Researcher: What surface of the target does the binder cover?

Modeller: Its modelled site is a patch of loops, with a little strand and helix, on an MBG domain-containing protein from Pseudomonas aeruginosa. Every structure here is predicted, and each mutation's effect is judged by computation rather than measured.

Researcher: The binder is a nanobody, and both chains are numbered sequentially.

Target: VYGINQGGLGRISGNYDLDYKGNNLTINKALLNVIAEGKTKVYGDADPRLTYPVSGLRNGDSAGSILTGGLNRDAGENVGVYGINQGDLALNSGNYDLSYQGNNLTITKALLNVIADA

Starting binder: QVQLQESGGGLVQAGGSLRLSCAAAGRISSNGFMGWFRQAPGKEREFVGTMDLSDGDTYYADSVKGRFIISRDNAKNTVYLQMNSLKPEDTAVYYCAATGDDDIPPGAYVYWGQGTQVTVSS

Structure prediction before any mutation:
Amino acid sequence: VYGINQGGLGRISGNYDLDYKGNNLTINKALLNVIAEGKTKVYGDADPRLTYPVSGLRNGDSAGSILTGGLNRDAGENVGVYGINQGDLALNSGNYDLSYQGNNLTITKALLNVIADA
Amino acid sequence: QVQLQESGGGLVQAGGSLRLSCAAAGRISSNGFMGWFRQAPGKEREFVGTMDLSDGDTYYADSVKGRFIISRDNAKNTVYLQMNSLKPEDTAVYYCAATGDDDIPPGAYVYWGQGTQVTVSS
């Protein structure tokens, strides 16, 4: 909360007291939205790198200065659906609140070719 | 510090093709991502596709796989989105986006273009 000075405001009439107090400027935190992107891989492939758009950056702030860490995902390598989680992604700034929305990594079946020789 | 500018949007008939370009001014890290998002009226922004700049691998949303192709011209710091077999459902503002310097934080798209309108008429 920051103070605001009364500049230039004067009395309107000598019959009234002007009760001006500097009102504080309240700077509310900006909302930084992080929405994980869904990913797919074939069974046996390496995991794709996890990604997300960042929206809500203010005042020219860089994401690298206000975020630390990164996303992770539920463990497992079998065919199935695995949550993509916030992991250790965290704010390194008191000027933001972080909103996280997850998504999934889907592991699909690999194709096995069986060819019979003559 | 990086500025992205999309171009190539417009009106196209269903079944047609359109190629978008995203030119980057400034230094783009070779270990990040540069790609495309879109937002249709009344819908949330959605991922379209991206290129991993470290190896050139591309990744696409299911709704565009097989129809959209991302390529790049490293000499010009430019990424392209070739959109084929367009459908009315592809109508949206298309945004180019890039991850931060040295991909920090990893995978975060922090640079955004102003968007280019693509309209697909039936």

What does P105Y do in the binder's CDR3 loop?

Modeller: It ranks worse than the start. Neither has a reliable placement on the target, so no contact explains the drop.

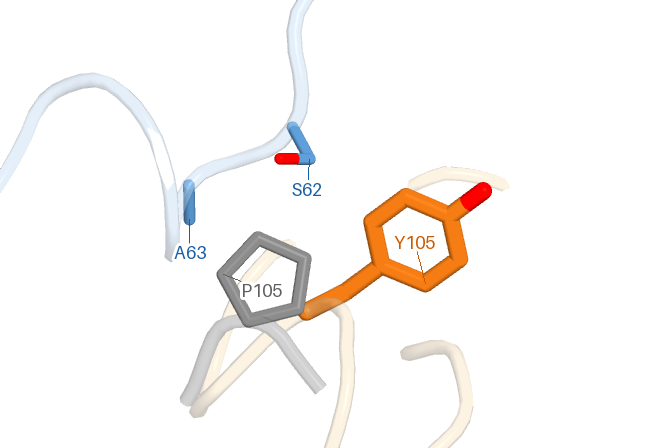
P105Y near target S62 and A63, with the old binder overlaid on the new pose; close-ups show old side chains in gray, new ones in orange and target residues in blue. The close-ups each come from a single predicted structure, whose polar contacts are dashed; only those that persist from model to model count as bonds in the text.

Researcher: And G107L, in the same loop?

Modeller: This also ranks worse, with the binding position still uncertain. Leucine restricts a backbone that glycine leaves flexible, which may matter here.

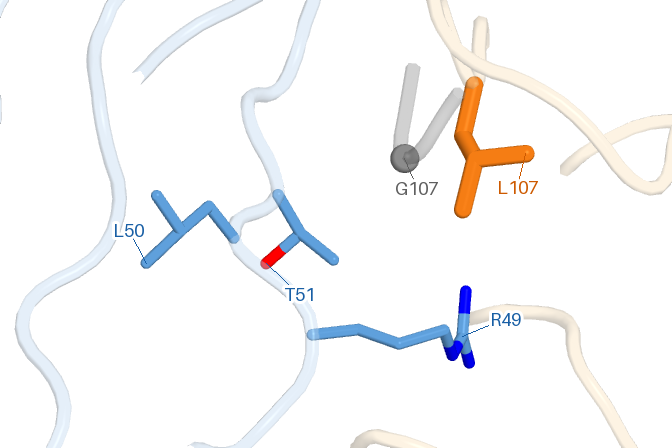
G107L with target R49, L50 and T51.

Researcher: What about P105N?

Modeller: It ranks worse and gives no dependable pose. Since both an aromatic and a small polar replacement lose ground, proline's ring may help shape the loop.

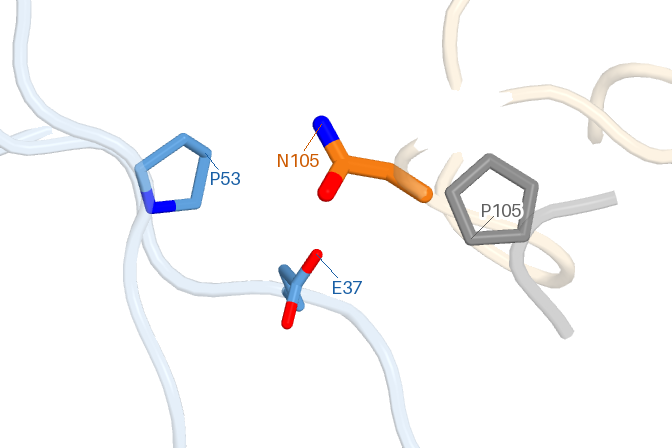
P105N near target E37 and P53, with the old binder overlaid on the new pose.

Researcher: How does F33Y fare in CDR1?

Modeller: The ranking is essentially unchanged. Adding a hydroxyl leaves the placement unresolved, and the start remains the best design so far.

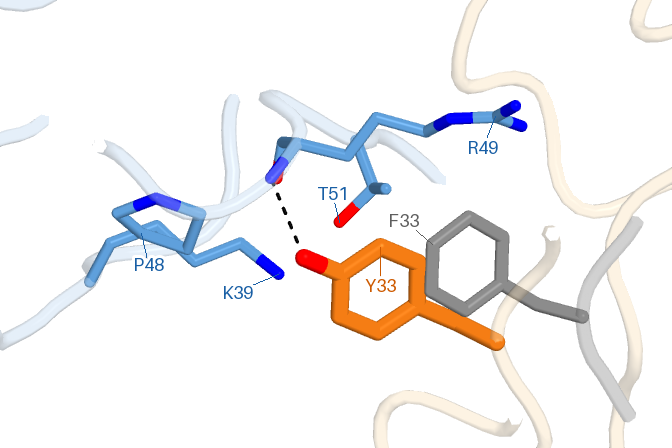
F33Y with target K39, P48, R49 and T51.

Researcher: And Y109P, in CDR3?

Modeller: That design ranks worse. Proline removes both an aromatic ring and a backbone hydrogen-bond donor, but without a trustworthy pose neither loss can be blamed.

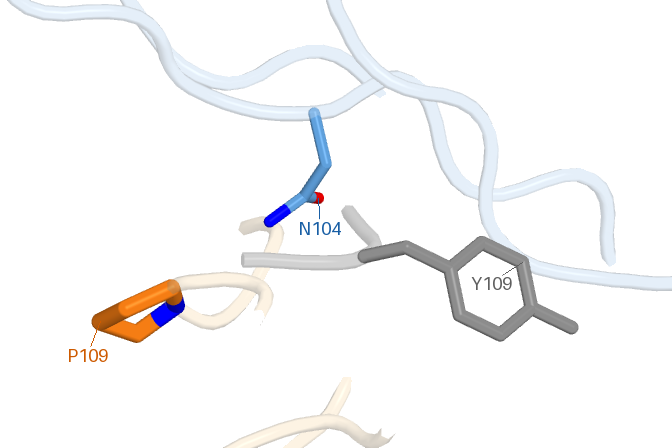
Y109P near target N104, with the old binder overlaid on the new pose.

Researcher: What happens with P106R+Y109F?

Modeller: The pair ranks better and becomes the best design so far. A credible pose now appears. Binder R106 forms a salt bridge with target D88, and its backbone hydrogen-bonds to target Y52. Binder F109 rests against target T51 and pairs backbone to backbone with target Y52 and V54. Both mutations make plausible contributions, and their credit cannot be separated.

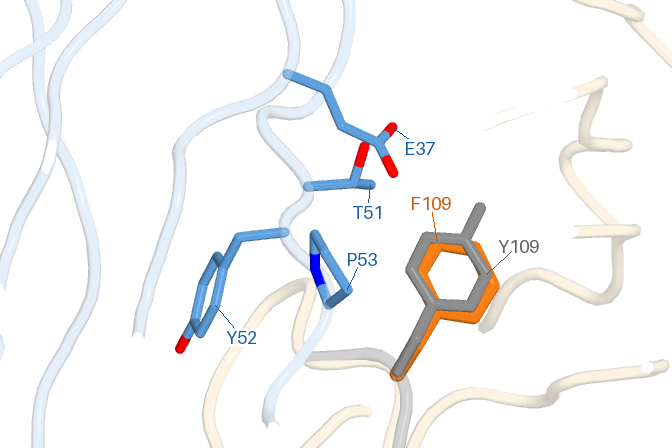
Y109F with target E37, T51, Y52 and P53.

Researcher: Starting from that design, what about D52R+V110I?

Modeller: It ranks far worse, and the pose becomes unreliable. Binder D52, in CDR2, normally forms a salt bridge with target R49, while binder V110, in CDR3, lies against target V54 and A63. Putting one arginine opposite another is the likely problem, although the larger isoleucine could contribute.

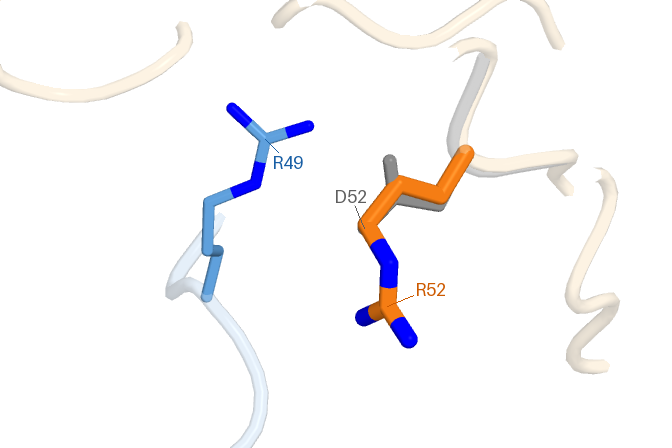
D52R with target R49, the variant overlaid on the earlier design's pose.

Researcher: And D52N+Y59H, both in CDR2?

Modeller: Again the design ranks far worse, with no clear placement. Asparagine keeps roughly the shape of binder D52 but lacks the charge that attracts target R49. Binder Y59 only grazes target P48, so the lost salt bridge is the stronger suspect, though histidine is not cleared.

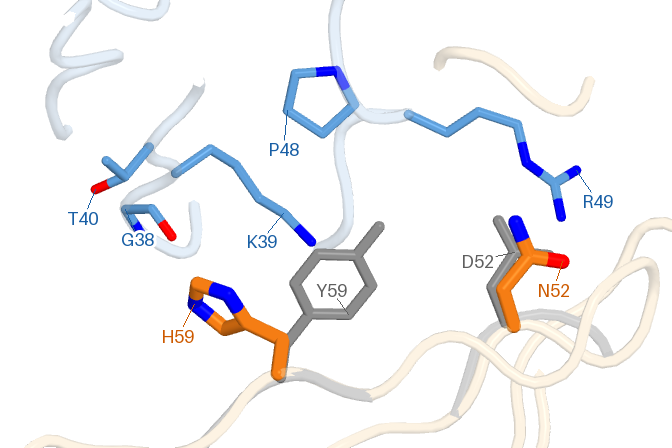
D52N+Y59H with target G38, K39, T40, P48 and R49, the variant overlaid on the earlier design's pose.

Researcher: What does Y59Q do?

Modeller: It ranks better and is carried forward. Where tyrosine just brushes target P48, glutamine settles against target K39 and P48 and hydrogen-bonds to the backbone of target T40. A flexible side chain with an amide tip seems to suit this edge, even though binder R106 loses its hydrogen bond to target Y52.

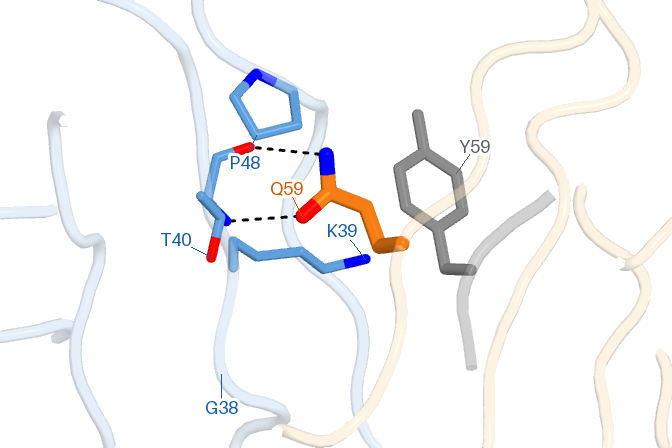
Y59Q with target G38, K39, T40 and P48.

Researcher: How about I104N, in CDR3?

Modeller: The design ranks far worse and loses its defined pose. Binder I104 has only glancing contact with target G64, too little to explain that. Its hydrophobic side chain may instead support the loop's own shape.

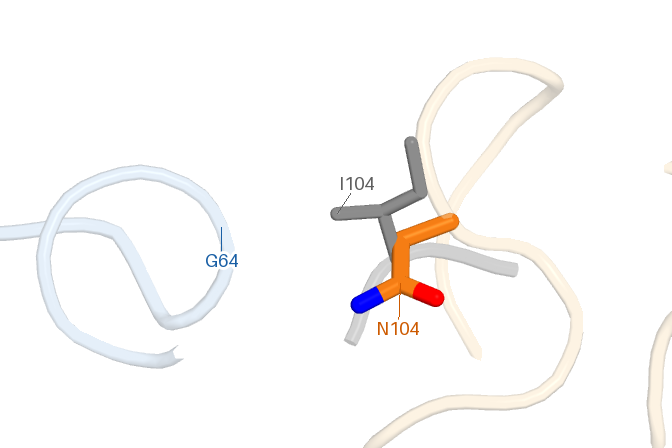
I104N with target G64, the variant overlaid on the earlier design's pose.

Researcher: And V110L?

Modeller: It ranks worse. Leucine meets target V54 and A63 just as valine does, so the contacts offer no explanation. The shorter side chain may simply fit more comfortably.

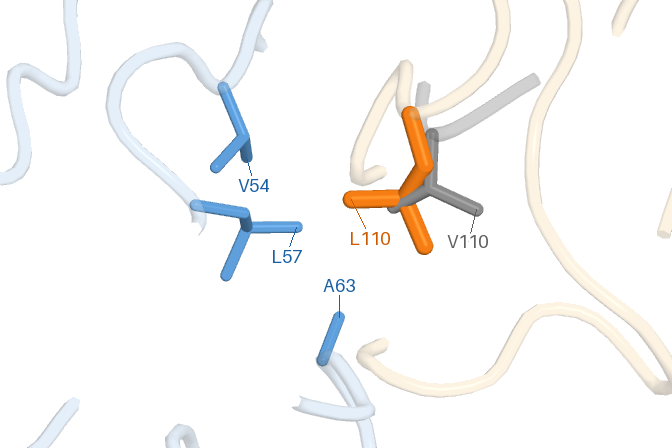
V110L with target V54, L57 and A63.

Researcher: What comes of F33T+G107L?

Modeller: Together they rank far worse, leaving the placement in doubt. In the best design so far, binder F33 leans on target R49 and T51, and binder G107 makes a backbone-to-backbone hydrogen bond with target Y52. Leucine may disturb that close approach, consistent with its earlier result alone, but threonine's share is unknown.

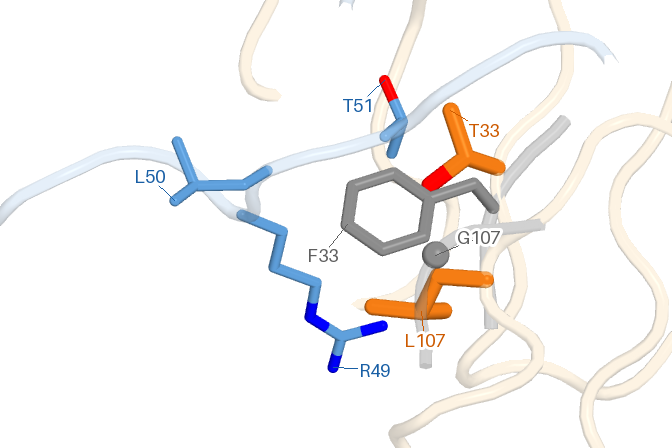
F33T+G107L with target R49, L50 and T51.

Researcher: And F33V?

Modeller: That ranks better, making it the best design so far. Valine keeps the contacts with target R49 and T51. Meanwhile binder R106 regains its hydrogen bond to target Y52 and now lies against target G69, with a hydrogen bond between their backbones. The smaller side chain may let CDR3 seat more closely.

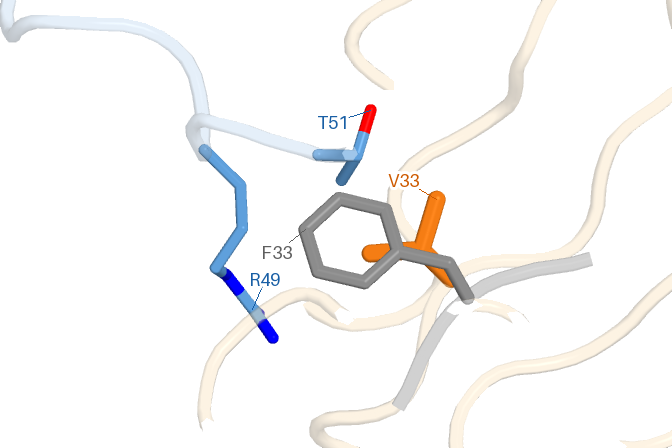
F33V with target R49 and T51.

Researcher: What about A108E, in CDR3?

Modeller: It ranks far worse, and no convincing pose remains. Binder A108 sits against target Y52. Glutamate probably brings too much bulk and an unpaired charge into largely nonpolar surroundings.

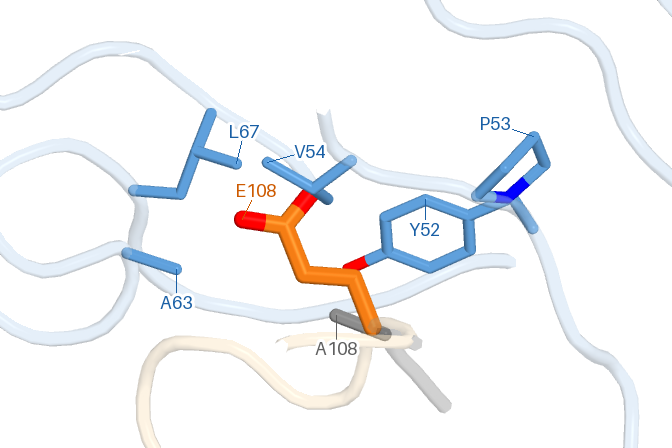
A108E with target Y52, P53, V54, A63 and L67, the variant overlaid on the earlier design's pose.

Researcher: How does D103W+F109I compare?

Modeller: It ranks about level and is not kept. At binder position 103, in CDR3, a salt bridge with target R49 gives way to tryptophan lying against target R49 and T51. Binder I109 keeps the backbone pairing and the contacts with target T51 and Y52, but loses target E37.

Elsewhere, binder N31 gains a hydrogen bond to target R49. Binder V33 loses touch with target R49, binder F37 parts from target E37, and binder R106 loses its backbone bond to target G69. The gains and losses may cancel.

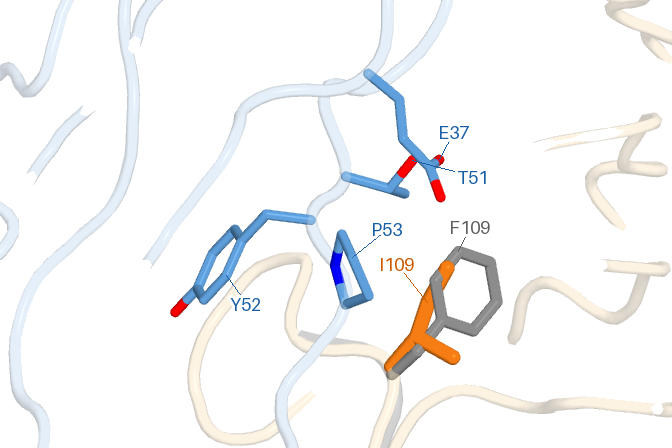
F109I with target E37, T51, Y52 and P53.

Researcher: And F109Q?

Modeller: This one ranks far worse and cannot be placed reliably. Binder F109 covers target E37, T51 and Y52 while its backbone pairs with target Y52 and V54. Glutamine could make the same backbone bonds, so the result suggests that a nonpolar side chain, such as phenylalanine or isoleucine, helps hold them in place.

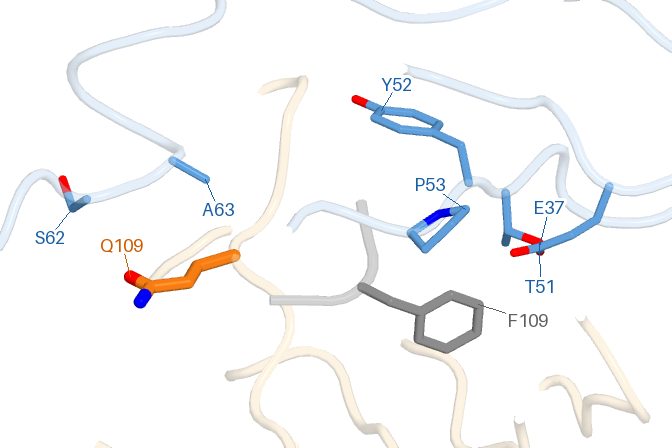
F109Q with target E37, T51, Y52, P53, S62 and A63.

Researcher: What does P105F do?

Modeller: It ranks worse. Binder P105 nestles against target A63 and L67, whereas phenylalanine finds no consistent contact. The salt bridge from binder D103 to target R49 also goes, as do the backbone bonds from binder R106 to target Y52 and G69. That wider disruption fits the idea that proline shapes the loop.

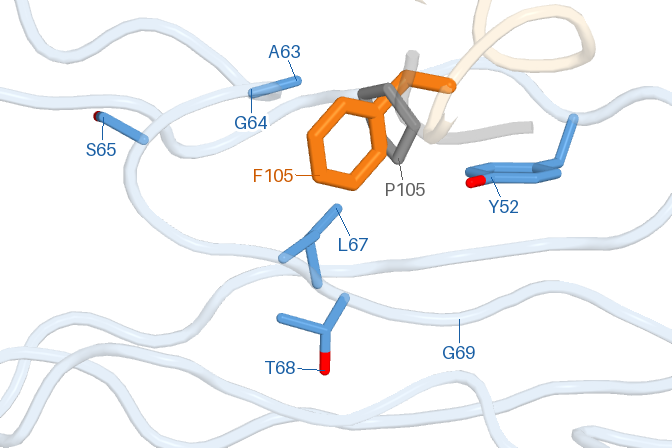
P105F with target Y52, A63, G64, S65, L67, T68 and G69.

Researcher: And P105F+R106F?

Modeller: The combination ranks far worse than the best design so far. Binder F105 does reach target A63, G64 and L67 here, but binder F106 merely skims target R49. Gone are arginine's salt bridge with target D88 and its hydrogen bonds to target Y52, G69 and G70, along with the salt bridge from binder D103 to target R49. Since P105F alone costs less, losing the arginine probably adds to the damage.

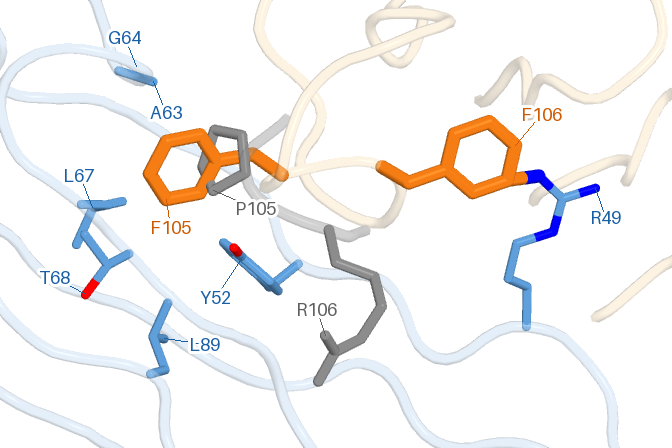
P105F+R106F with target R49, Y52, A63, G64, L67, T68 and L89.

Researcher: Which design is best overall?

Modeller: The one carrying F33V+Y59Q+P106R+Y109F. It ranks far better than the start, and its predicted interface is moderately confident.

Final binder: QVQLQESGGGLVQAGGSLRLSCAAAGRISSNGVMGWFRQAPGKEREFVGTMDLSDGDTQYADSVKGRFIISRDNAKNTVYLQMNSLKPEDTAVYYCAATGDDDIPRGAFVYWGQGTQVTVSS

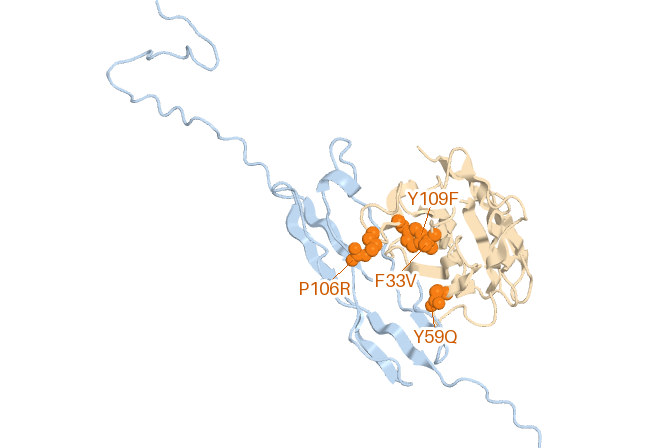
The final complex, with the target pale blue, the binder pale orange and side chains that differ from the start as orange spheres.

Researcher: So what does this target want from a binder?

Modeller: The predictions favor a CDR3 that pairs its backbone with target Y52 and V54. On the binder, that means glycine at 107, small residues at 108 and 110 (alanine and valine), and a nonpolar side chain at 109. Binder P105 meets target A63 and L67, binder I104 seems to support the loop, and binder R106 reaches target G69, G70 and D88.

Around that core, they favor an acid at binder 52 facing target R49, a compact valine at 33, and glutamine at 59 for the backbone of target T40. Binder D103 also pairs with target R49 but appears more replaceable. The binder's framework residues F37, F47 and W112 add contacts around target E37, P53 and V54, though none is varied.

The changes to avoid on the binder are added bulk at 107, 108 or 110, polar replacements such as I104N and F109Q, and the loss of P105, R106 or, probably, the negative charge of D52.